Student: The target is a nucleotidyltransferase domain-containing protein from Pseudomonadota, possibly just one domain of it, and the binder is a nanobody.

Target sequence: MNAYTPLLMELRNGLAAIYGDKLARLVLYGSRARGDYDARSDWDVAVFLRSFDGLLVELDRVTDVTTKILEDTGELISPQIFLVEEYASQEIPLMYAIRREGIEI

Starting nanobody: QVQLQESGGGLEQPGGSLRLSCATSGVIIRIFLSGWYRQAPGKQRELVATFLKDDRKLYADFVEGRFTISRDNAKNTVYLQMNGLRPEDTAVYYCHALVFFLSSYQLRNYWGQGTQVTVSS

Predicted starting complex, target first:
Amino acid sequence: MNAYTPLLMELRNGLAAIYGDKLARLVLYGSRARGDYDARSDWDVAVFLRSFDGLLVELDRVTDVTTKILEDTGELISPQIFLVEEYASQEIPLMYAIRREGIEI
Amino acid sequence: QVQLQESGGGLEQPGGSLRLSCATSGVIIRIFLSGWYRQAPGKQRELVATFLKDDRKLYADFVEGRFTISRDNAKNTVYLQMNGLRPEDTAVYYCHALVFFLSSYQLRNYWGQGTQVTVSS
């Protein structure tokens, strides 16, 4: 999958509308990024924000967008939310995978 | 952490009914989605019905009013009442939940093992 998939464009546009410049990176990772997904695979995405108002607050905002995508396409997105400073972390094991195999959306 | 267990599948005739159950176990902080998907051989998994985080229900268009999603929060169980079954409803039906765990700060999709529904032609 690439950045031109309609659901990924809808995700990017929806999050950009909420966050503007606060949205620092949006990265597809996991089996959909690697191309080894099966028919039950969800879409693993990492949302990097410049600041948080609170993790559950940000999850609520992000899931408003992913719920709309579920309604429009039937596809499940599994979002994870990080501060942008965490992208370069060498202490978060997931970040090695995101940097190695992730696809910027 | 979270385990989903489906039951209630089986063989039915066209026009018949089945009731699927999905019991949820584990420690859950918050549920964002809870419902049912199905997958026929060689086809993609598709939404059937789900509760949304605001307790609204979302049904796929092909349901056409024949299926009803419900839940019993005291039993942590979600149900799918399937009426007016058709041969094209033949599929493995999967229970699904999108949940948040505080300990990992992760929102994750969980799937049951699946229960077969077969509607004779």
């Amino acid at each position: 999958m690439n950045a031109y998939t309609p659901l990924l464009m809808e995700l990017r546009n929806g999050l950009a509308a909420i966050y503007g410049d606060k949205l620092a990176r949006l990265v597809l990772y996991g089996s959909r990024a690697r191309g080894d997904y099966d028919a039950r695979s969800d879409w693993d995405v990492a949302v990097f924000l410049r600041s948080f108002d609170g993790l559950l607050v940000e999850l609520d905002r992000v899931t408003d967008v992913t719920t709309k995508i579920l309604e429009d396409t039937g596809e499940l997105i599994s979002p994870q939310i990080f501060l942008v400073e965490e992208y370069a972390s060498q202490e978060i094991p997931l970040m090695y995978a995101i940097r190695r195999e992730g696809i910027e959306i | 952490q979270v385990q989903l267990q489906e039951s209630g599948g089986g063989l039915e005739q066209p026009g018949g009914s089945l009731r699927l159950s999905c019991a949820t176990s584990g420690v859950i902080i918050r549920i964002f989605l809870s419902g049912w998907y199905r997958q026929a051989p060689g086809k993609q998994r598709e939404l059937v019905a789900t509760f949304l985080k605001d307790d609204r229900k979302l049904y796929a268009d092909f349901v056409e009013g024949r299926f009803t999603i419900s839940r019993d929060n005291a039993k942590n169980t979600v149900y799918l009442q399937m009426n007016g079954l058709r041969p094209e409803d033949t599929a493995v039906y999967y229970c699904h939940a999108l949940v948040f765990f505080l300990s990992s700060y992760q929102l994750r999709n969980y799937w049951g093992q699946g229960t077969q529904v077969t509607v004779s032609s």

Where is the site?

Tutor: It covers a helical stretch of the target from Leu55 to Glu71, a strand from Leu76 to Gln80, and loop residues around Arg40. Numbering is sequential along each chain, with no antibody scheme. Every structure here is modelled, and each effect comes from a computed assessment of the interface, not a measurement.

Student: Is the L33F mutant, in CDR1, predicted to bind more tightly than the starting design?

Tutor: No, less tightly. Leu33 rests against target Leu70, while Phe33 also reaches Thr67 and Leu76. The added contacts don't explain the loss, though the ring may fit less comfortably than leucine.

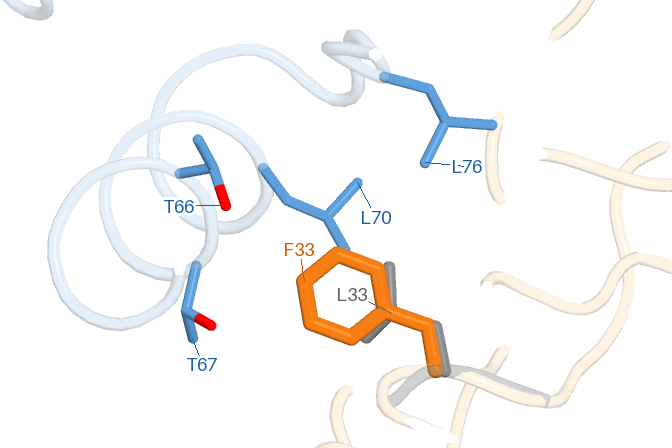
L33F beside target Thr67, Leu70 and Leu76, with the old side chain gray, the new one orange and target residues blue. Dashes in these pictures mark polar contacts in a single prediction; the text goes by what most predictions agree on, which may be fewer bonds.

Student: Is L98Q, in CDR3, predicted to be an improvement?

Tutor: Yes, an improvement, and it becomes the running best. Leu98 has no steady contact, whereas Gln98 hydrogen-bonds to the backbone of target Ile77. An amide can pair with a strand's backbone as leucine cannot, which probably accounts for the gain.

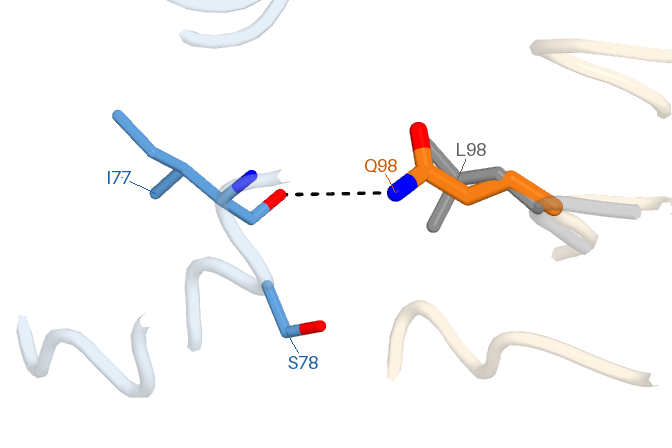
L98Q with target Ile77 and Ser78.

Student: Suppose F32L in CDR1 and L107F in CDR3 are present. Is this a poorer binder?

Tutor: Yes, a poorer one by prediction, so neither stays. Phe32 lies against target Leu59 and Thr63, but Leu32 holds only Leu59. Leu107 touches target Pro79; Phe107 adds Leu59, Thr63, Ile81 and a backbone hydrogen bond to Gln80. Binder Phe100 meanwhile loses target Leu56. Moving the ring may disturb the packing, but either substitution could be responsible.

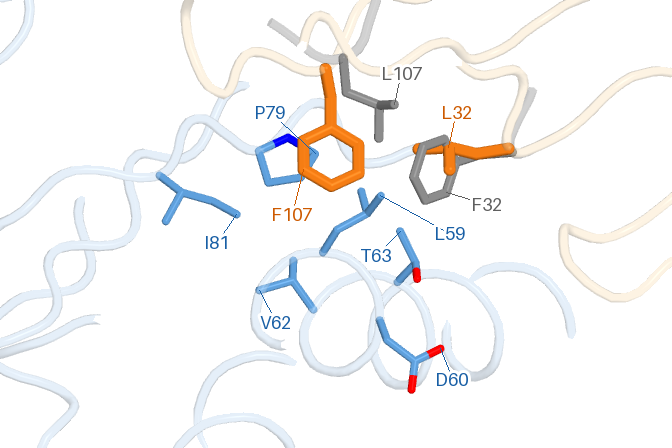
F32L and L107F with target Leu59, Thr63, Pro79 and Ile81.

Student: L58I, in CDR2: keep or toss, binding-wise?

Tutor: Toss; predicted binding worsens. Leucine and isoleucine both sit against target Leu70 and Glu71, so the contacts don't explain the difference.

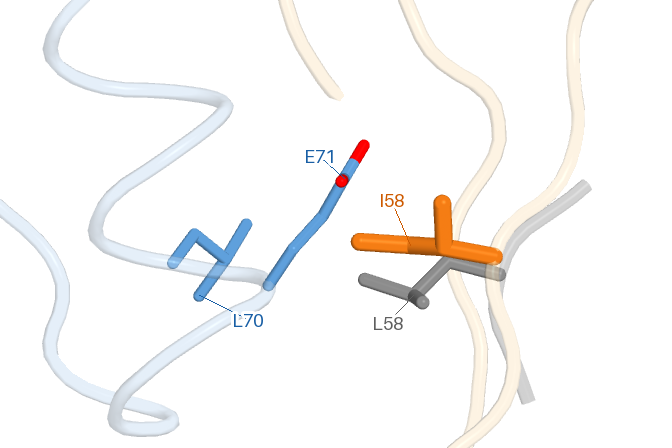
L58I with target Leu70 and Glu71.

Student: Does the CDR1 mutant with R30N and L33N bind more tightly than the running best?

Tutor: No, far less tightly in the prediction, so both are dropped. Arg30 forms a salt bridge with target Asp60, and Leu33 meets target Leu70. Asparagine supplies neither the charge nor the nonpolar surface. The model cannot place this mutant reliably, so its new contacts are unknown.

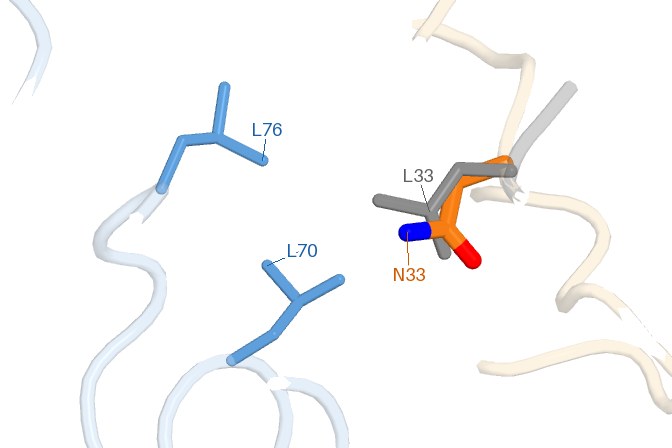
L33N with target Leu70 and Leu76.

Student: Is R56Y, in CDR2, predicted to improve on the running best?

Tutor: No, it is a large step backward. Arg56 pairs with the carboxylate of target Glu71, and with tyrosine there, no dependable binding arrangement emerges. Losing that salt bridge is the likely cause, since tyrosine has no positive charge to offer.

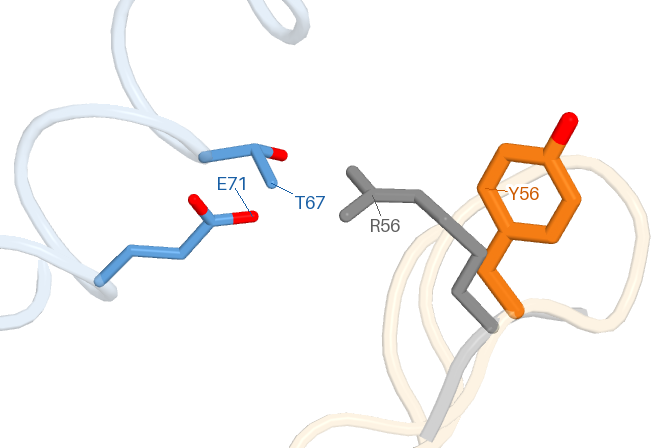
R56Y with target Thr67 and Glu71.

Student: Suppose K53I is present in CDR2. Does the nanobody become a poorer binder?

Tutor: Yes, a far poorer one is predicted. Lys53 makes a salt bridge with target Asp64 and hydrogen bonds to Thr63 and the backbone of Asp60. Isoleucine's side chain can do none of this, and the mutant's placement becomes uncertain. This acidic face of the helix seems to need a long, positive partner.

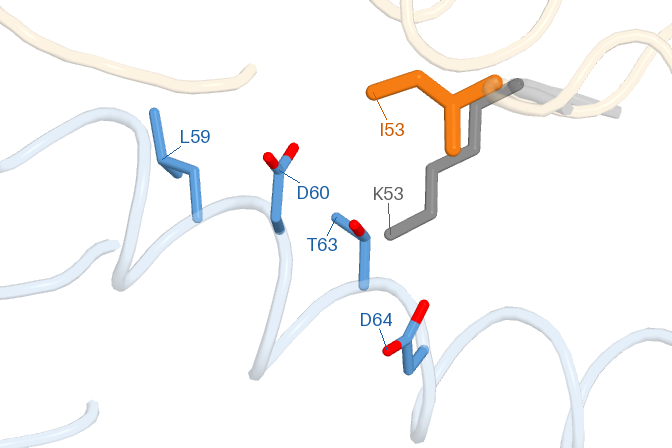
K53I with target Asp60, Thr63 and Asp64.

Student: F32Y with L33T: keep or toss?

Tutor: Toss; predicted binding worsens greatly. Tyr32 retains phenylalanine's contacts with target Leu59 and Thr63 and adds a hydrogen bond to Asp60. Thr33 gives up leucine's contact with target Leu70 and finds no steady replacement. That makes the shorter, more polar threonine the likelier cause, though it is not tested alone.

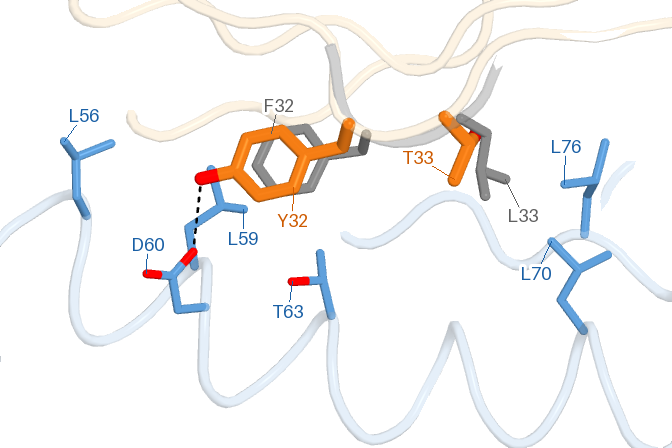
F32Y and L33T with target Leu59, Asp60, Thr63 and Leu70.

Student: With L52T in CDR2 and F100V in CDR3, is tighter binding expected?

Tutor: Yes, the prediction is tighter, and this mutant is the new running best. Thr52 touches target Thr67 as Leu52 does. Phe100 covers target Leu55, Leu56 and Leu59, while Val100 meets only Leu56. Binder Tyr105 now reaches Leu56 too, and binder Leu58 loses target Leu70. Smaller side chains may let the loops settle better, but the contacts give no clear reason, and neither substitution can take the credit alone.

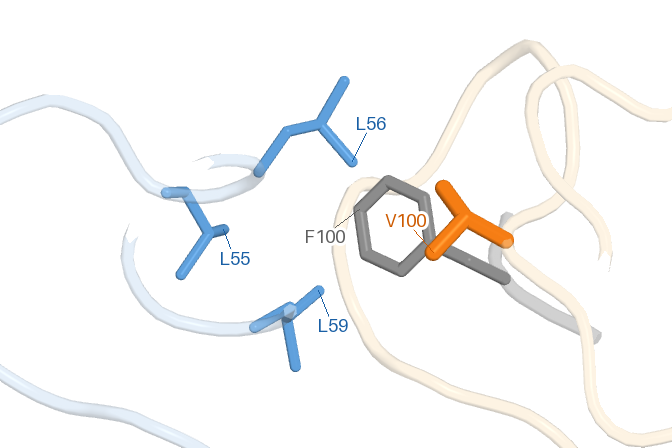
F100V with target Leu55, Leu56 and Leu59.

Student: Are T52S and L58F together a predicted improvement on the running best?

Tutor: No, roughly equal, so the running best stands. Ser52 lacks threonine's methyl group and lets go of target Thr67, while Phe58 lies against target Glu71 as leucine does. Elsewhere, binder Phe32 gains target Leu56 and binder Leu33 loses target Leu70, among other exchanges that may cancel out.

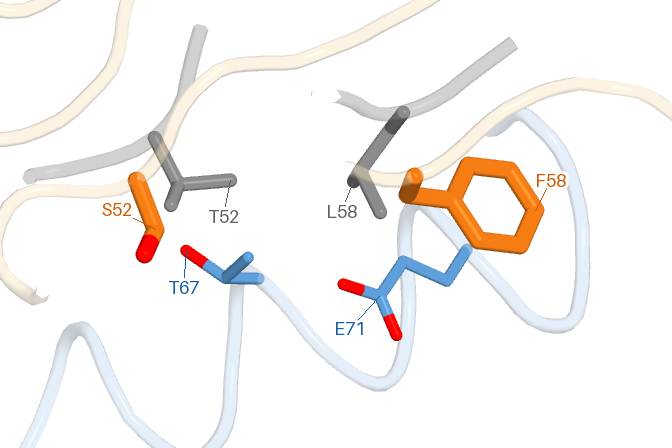
T52S and L58F with target Thr67 and Glu71.

Student: Suppose K53R and L58I are present. Is the binder poorer?

Tutor: No, it is predicted to be better, and both carry forward. Arg53 trades lysine's hydrogen bonds for packing against target Asp60 and salt bridges with both Asp60 and Asp64, where lysine bridges only Asp64. Its broad guanidinium group suits two neighboring acids. Ile58 keeps leucine's contact with target Glu71. Since L58I alone is unfavorable in an earlier design, arginine is the likelier source of the gain, though that remains an inference.

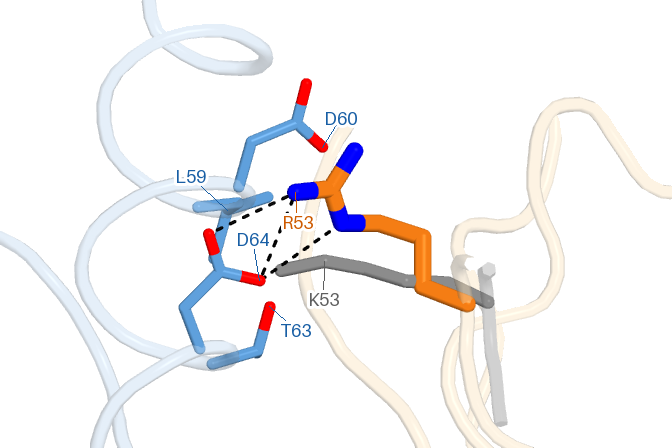
K53R with target Asp60, Thr63 and Asp64.

Student: R30D with I58K: keep or toss?

Tutor: Toss; computed binding is far worse. Asp30 loses arginine's salt bridge with target Asp60, an acid it could repel. Lys58 touches target Glu71 as isoleucine does, without forming a salt bridge. The nanobody also shifts: its framework Arg45 loses hydrogen bonds to the target backbone at Ala39 and Arg40 and sits close to Arg40's like charge. The charge reversal at 30 is a plausible trigger, but it is not isolated.

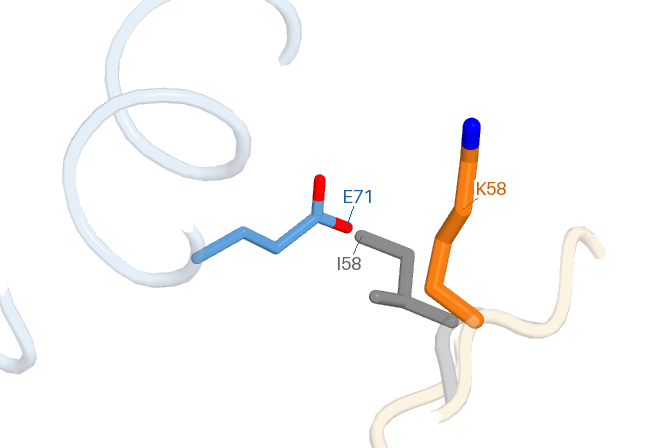
I58K with target Glu71, the old binder laid onto the new pose.

Student: Does the mutant with R53K and Q98L bind more tightly than the running best?

Tutor: No, less tightly in the model, so Arg53 and Gln98 stay. Lys53 regains its hydrogen bonds to target Thr63 and the Asp60 backbone, but of arginine's two salt bridges it keeps only the one to Asp64. Leu98 loses glutamine's bond to the target Ile77 backbone. Binder Asp54 also comes near target Asp64, an unfavorable pairing. The result fits the earlier gains without separating them.

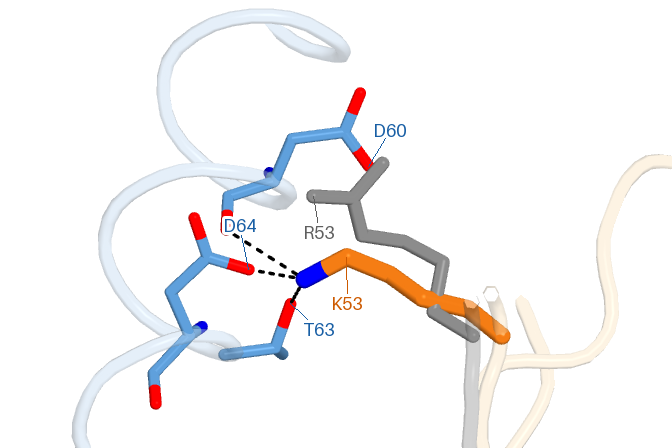
R53K with target Asp60, Thr63 and Asp64.

Student: Is R56F, together with Y105S in CDR3, predicted to be an improvement?

Tutor: No, a large step backward, and both are discarded. In the running best, Arg56 bridges to target Glu71 and Tyr105 rests on target Leu55 and Leu56. The mutant sits differently, with Phe56 against target Leu94 and Ala97, Ser105 against Glu71, and binder Gln98 detached from target Ile77. Removing holds at both ends of the helix probably lets it move, and R56Y already suggests that a ring cannot replace that arginine.

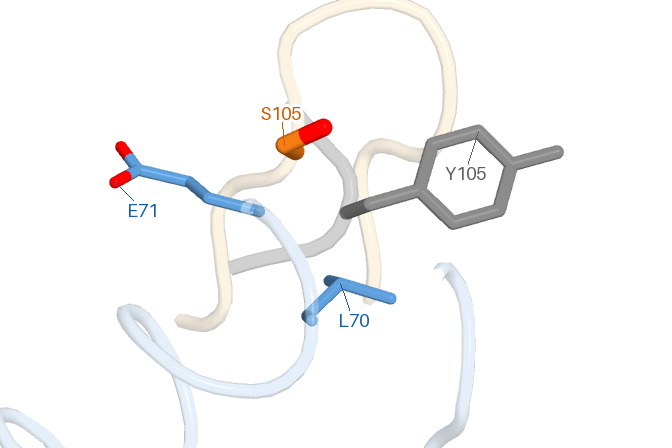
Y105S with target Leu70 and Glu71, the old binder laid onto the new pose.

Student: Suppose F32Y is present with N109S in CDR3. Is the binder poorer?

Tutor: No, it is predicted to be about as good as before, and the running best is unchanged. Tyr32 keeps phenylalanine's contacts with target Leu59, Asp60 and Thr63 and adds a hydrogen bond to Asp60. Ser109 loses asparagine's hydrogen bond to target Ser78 and only grazes the surface, while binder Leu107 gains a backbone bond to target Gln80. These may offset one another. Tyrosine looks tolerable here, which adds to the suspicion on L33T earlier.

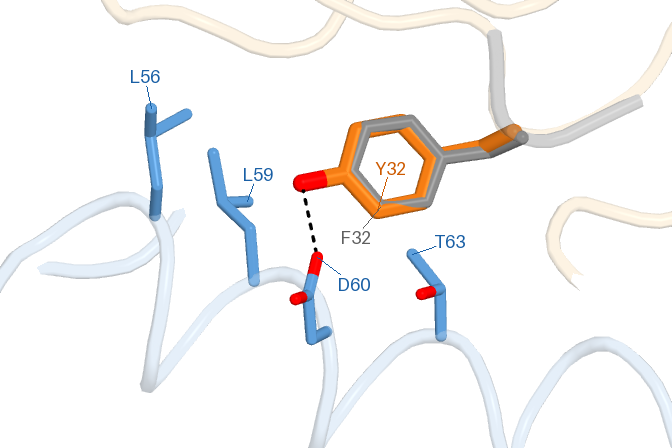
F32Y with target Leu59, Asp60 and Thr63.

Student: T50M, in CDR2: keep or toss?

Tutor: Toss; predicted binding worsens. Methionine, like threonine, merely brushes target Leu70, and binder Arg45 loses its backbone hydrogen bond with target Ala39. The longer side chain may nudge the framework without adding useful packing.

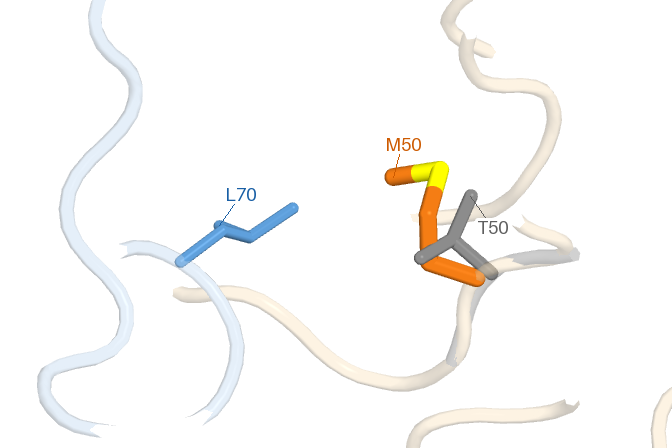
T50M with target Leu70.

Student: Does the mutant with I58W and L107Y bind more tightly than the running best?

Tutor: No, far less tightly by prediction. Trp58 touches target Glu71 as isoleucine does. Tyr107 keeps leucine's contact with target Pro79, adds Leu59, and hydrogen-bonds to Thr63 and the Leu59 backbone. However, binder Arg56 loses its salt bridge with Glu71, Arg45 loses its bond to Ala39, and Val100 moves from target Leu56 to Leu59. Either bulky ring might displace these contacts.

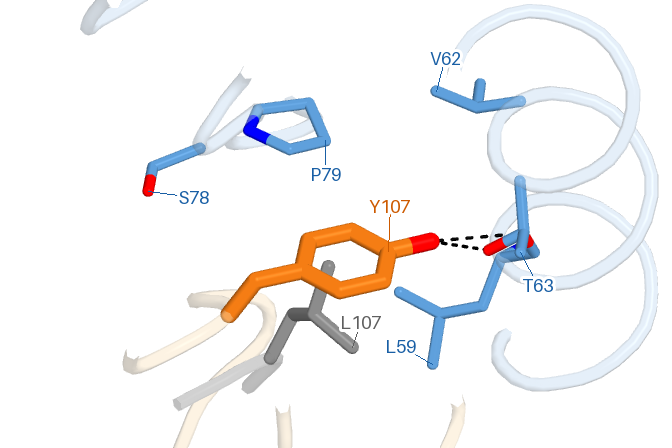
L107Y with target Leu59, Thr63 and Pro79.

Student: Which design is best overall?

Tutor: The one carrying L52T, K53R, L58I, L98Q and F100V. It is predicted to bind far better than the start, with a confidently modelled interface.

Final nanobody: QVQLQESGGGLEQPGGSLRLSCATSGVIIRIFLSGWYRQAPGKQRELVATFTRDDRKIYADFVEGRFTISRDNAKNTVYLQMNGLRPEDTAVYYCHAQVVFLSSYQLRNYWGQGTQVTVSS

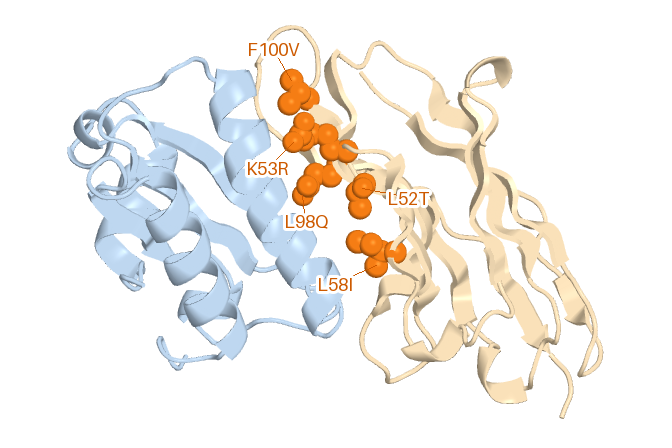
The whole final complex, with the target pale blue, the binder pale orange and side chains that differ from the start as orange spheres.

Student: What does this target want from a binder?

Tutor: The predictions favor long, positive side chains along its acidic helix: binder Arg53 for target Asp60 and Asp64, Arg56 for Glu71 and, on less direct evidence, Arg30 for Asp60. They also favor glutamine at binder position 98 to hydrogen-bond with the target's strand at Ile77.

Around these, the modelled interface rests on nonpolar contacts: binder Leu33 on target Leu70, a ring at 32 over Leu59 and Thr63, Val100 and Tyr105 by Leu56, and Leu107 on Pro79. Binder Thr52 is favored as a pair with Val100, and framework Arg45 holds the target loop at Ala39 and Arg40.

The predictions argue against removing the positive charges, replacing Leu33 with a ring or a small polar residue, or putting methionine at 50. Both mutants with a ring at 107 also fare worse, though each carries a second substitution. On this surface, extra contacts from a larger side chain do not by themselves bring better predicted binding.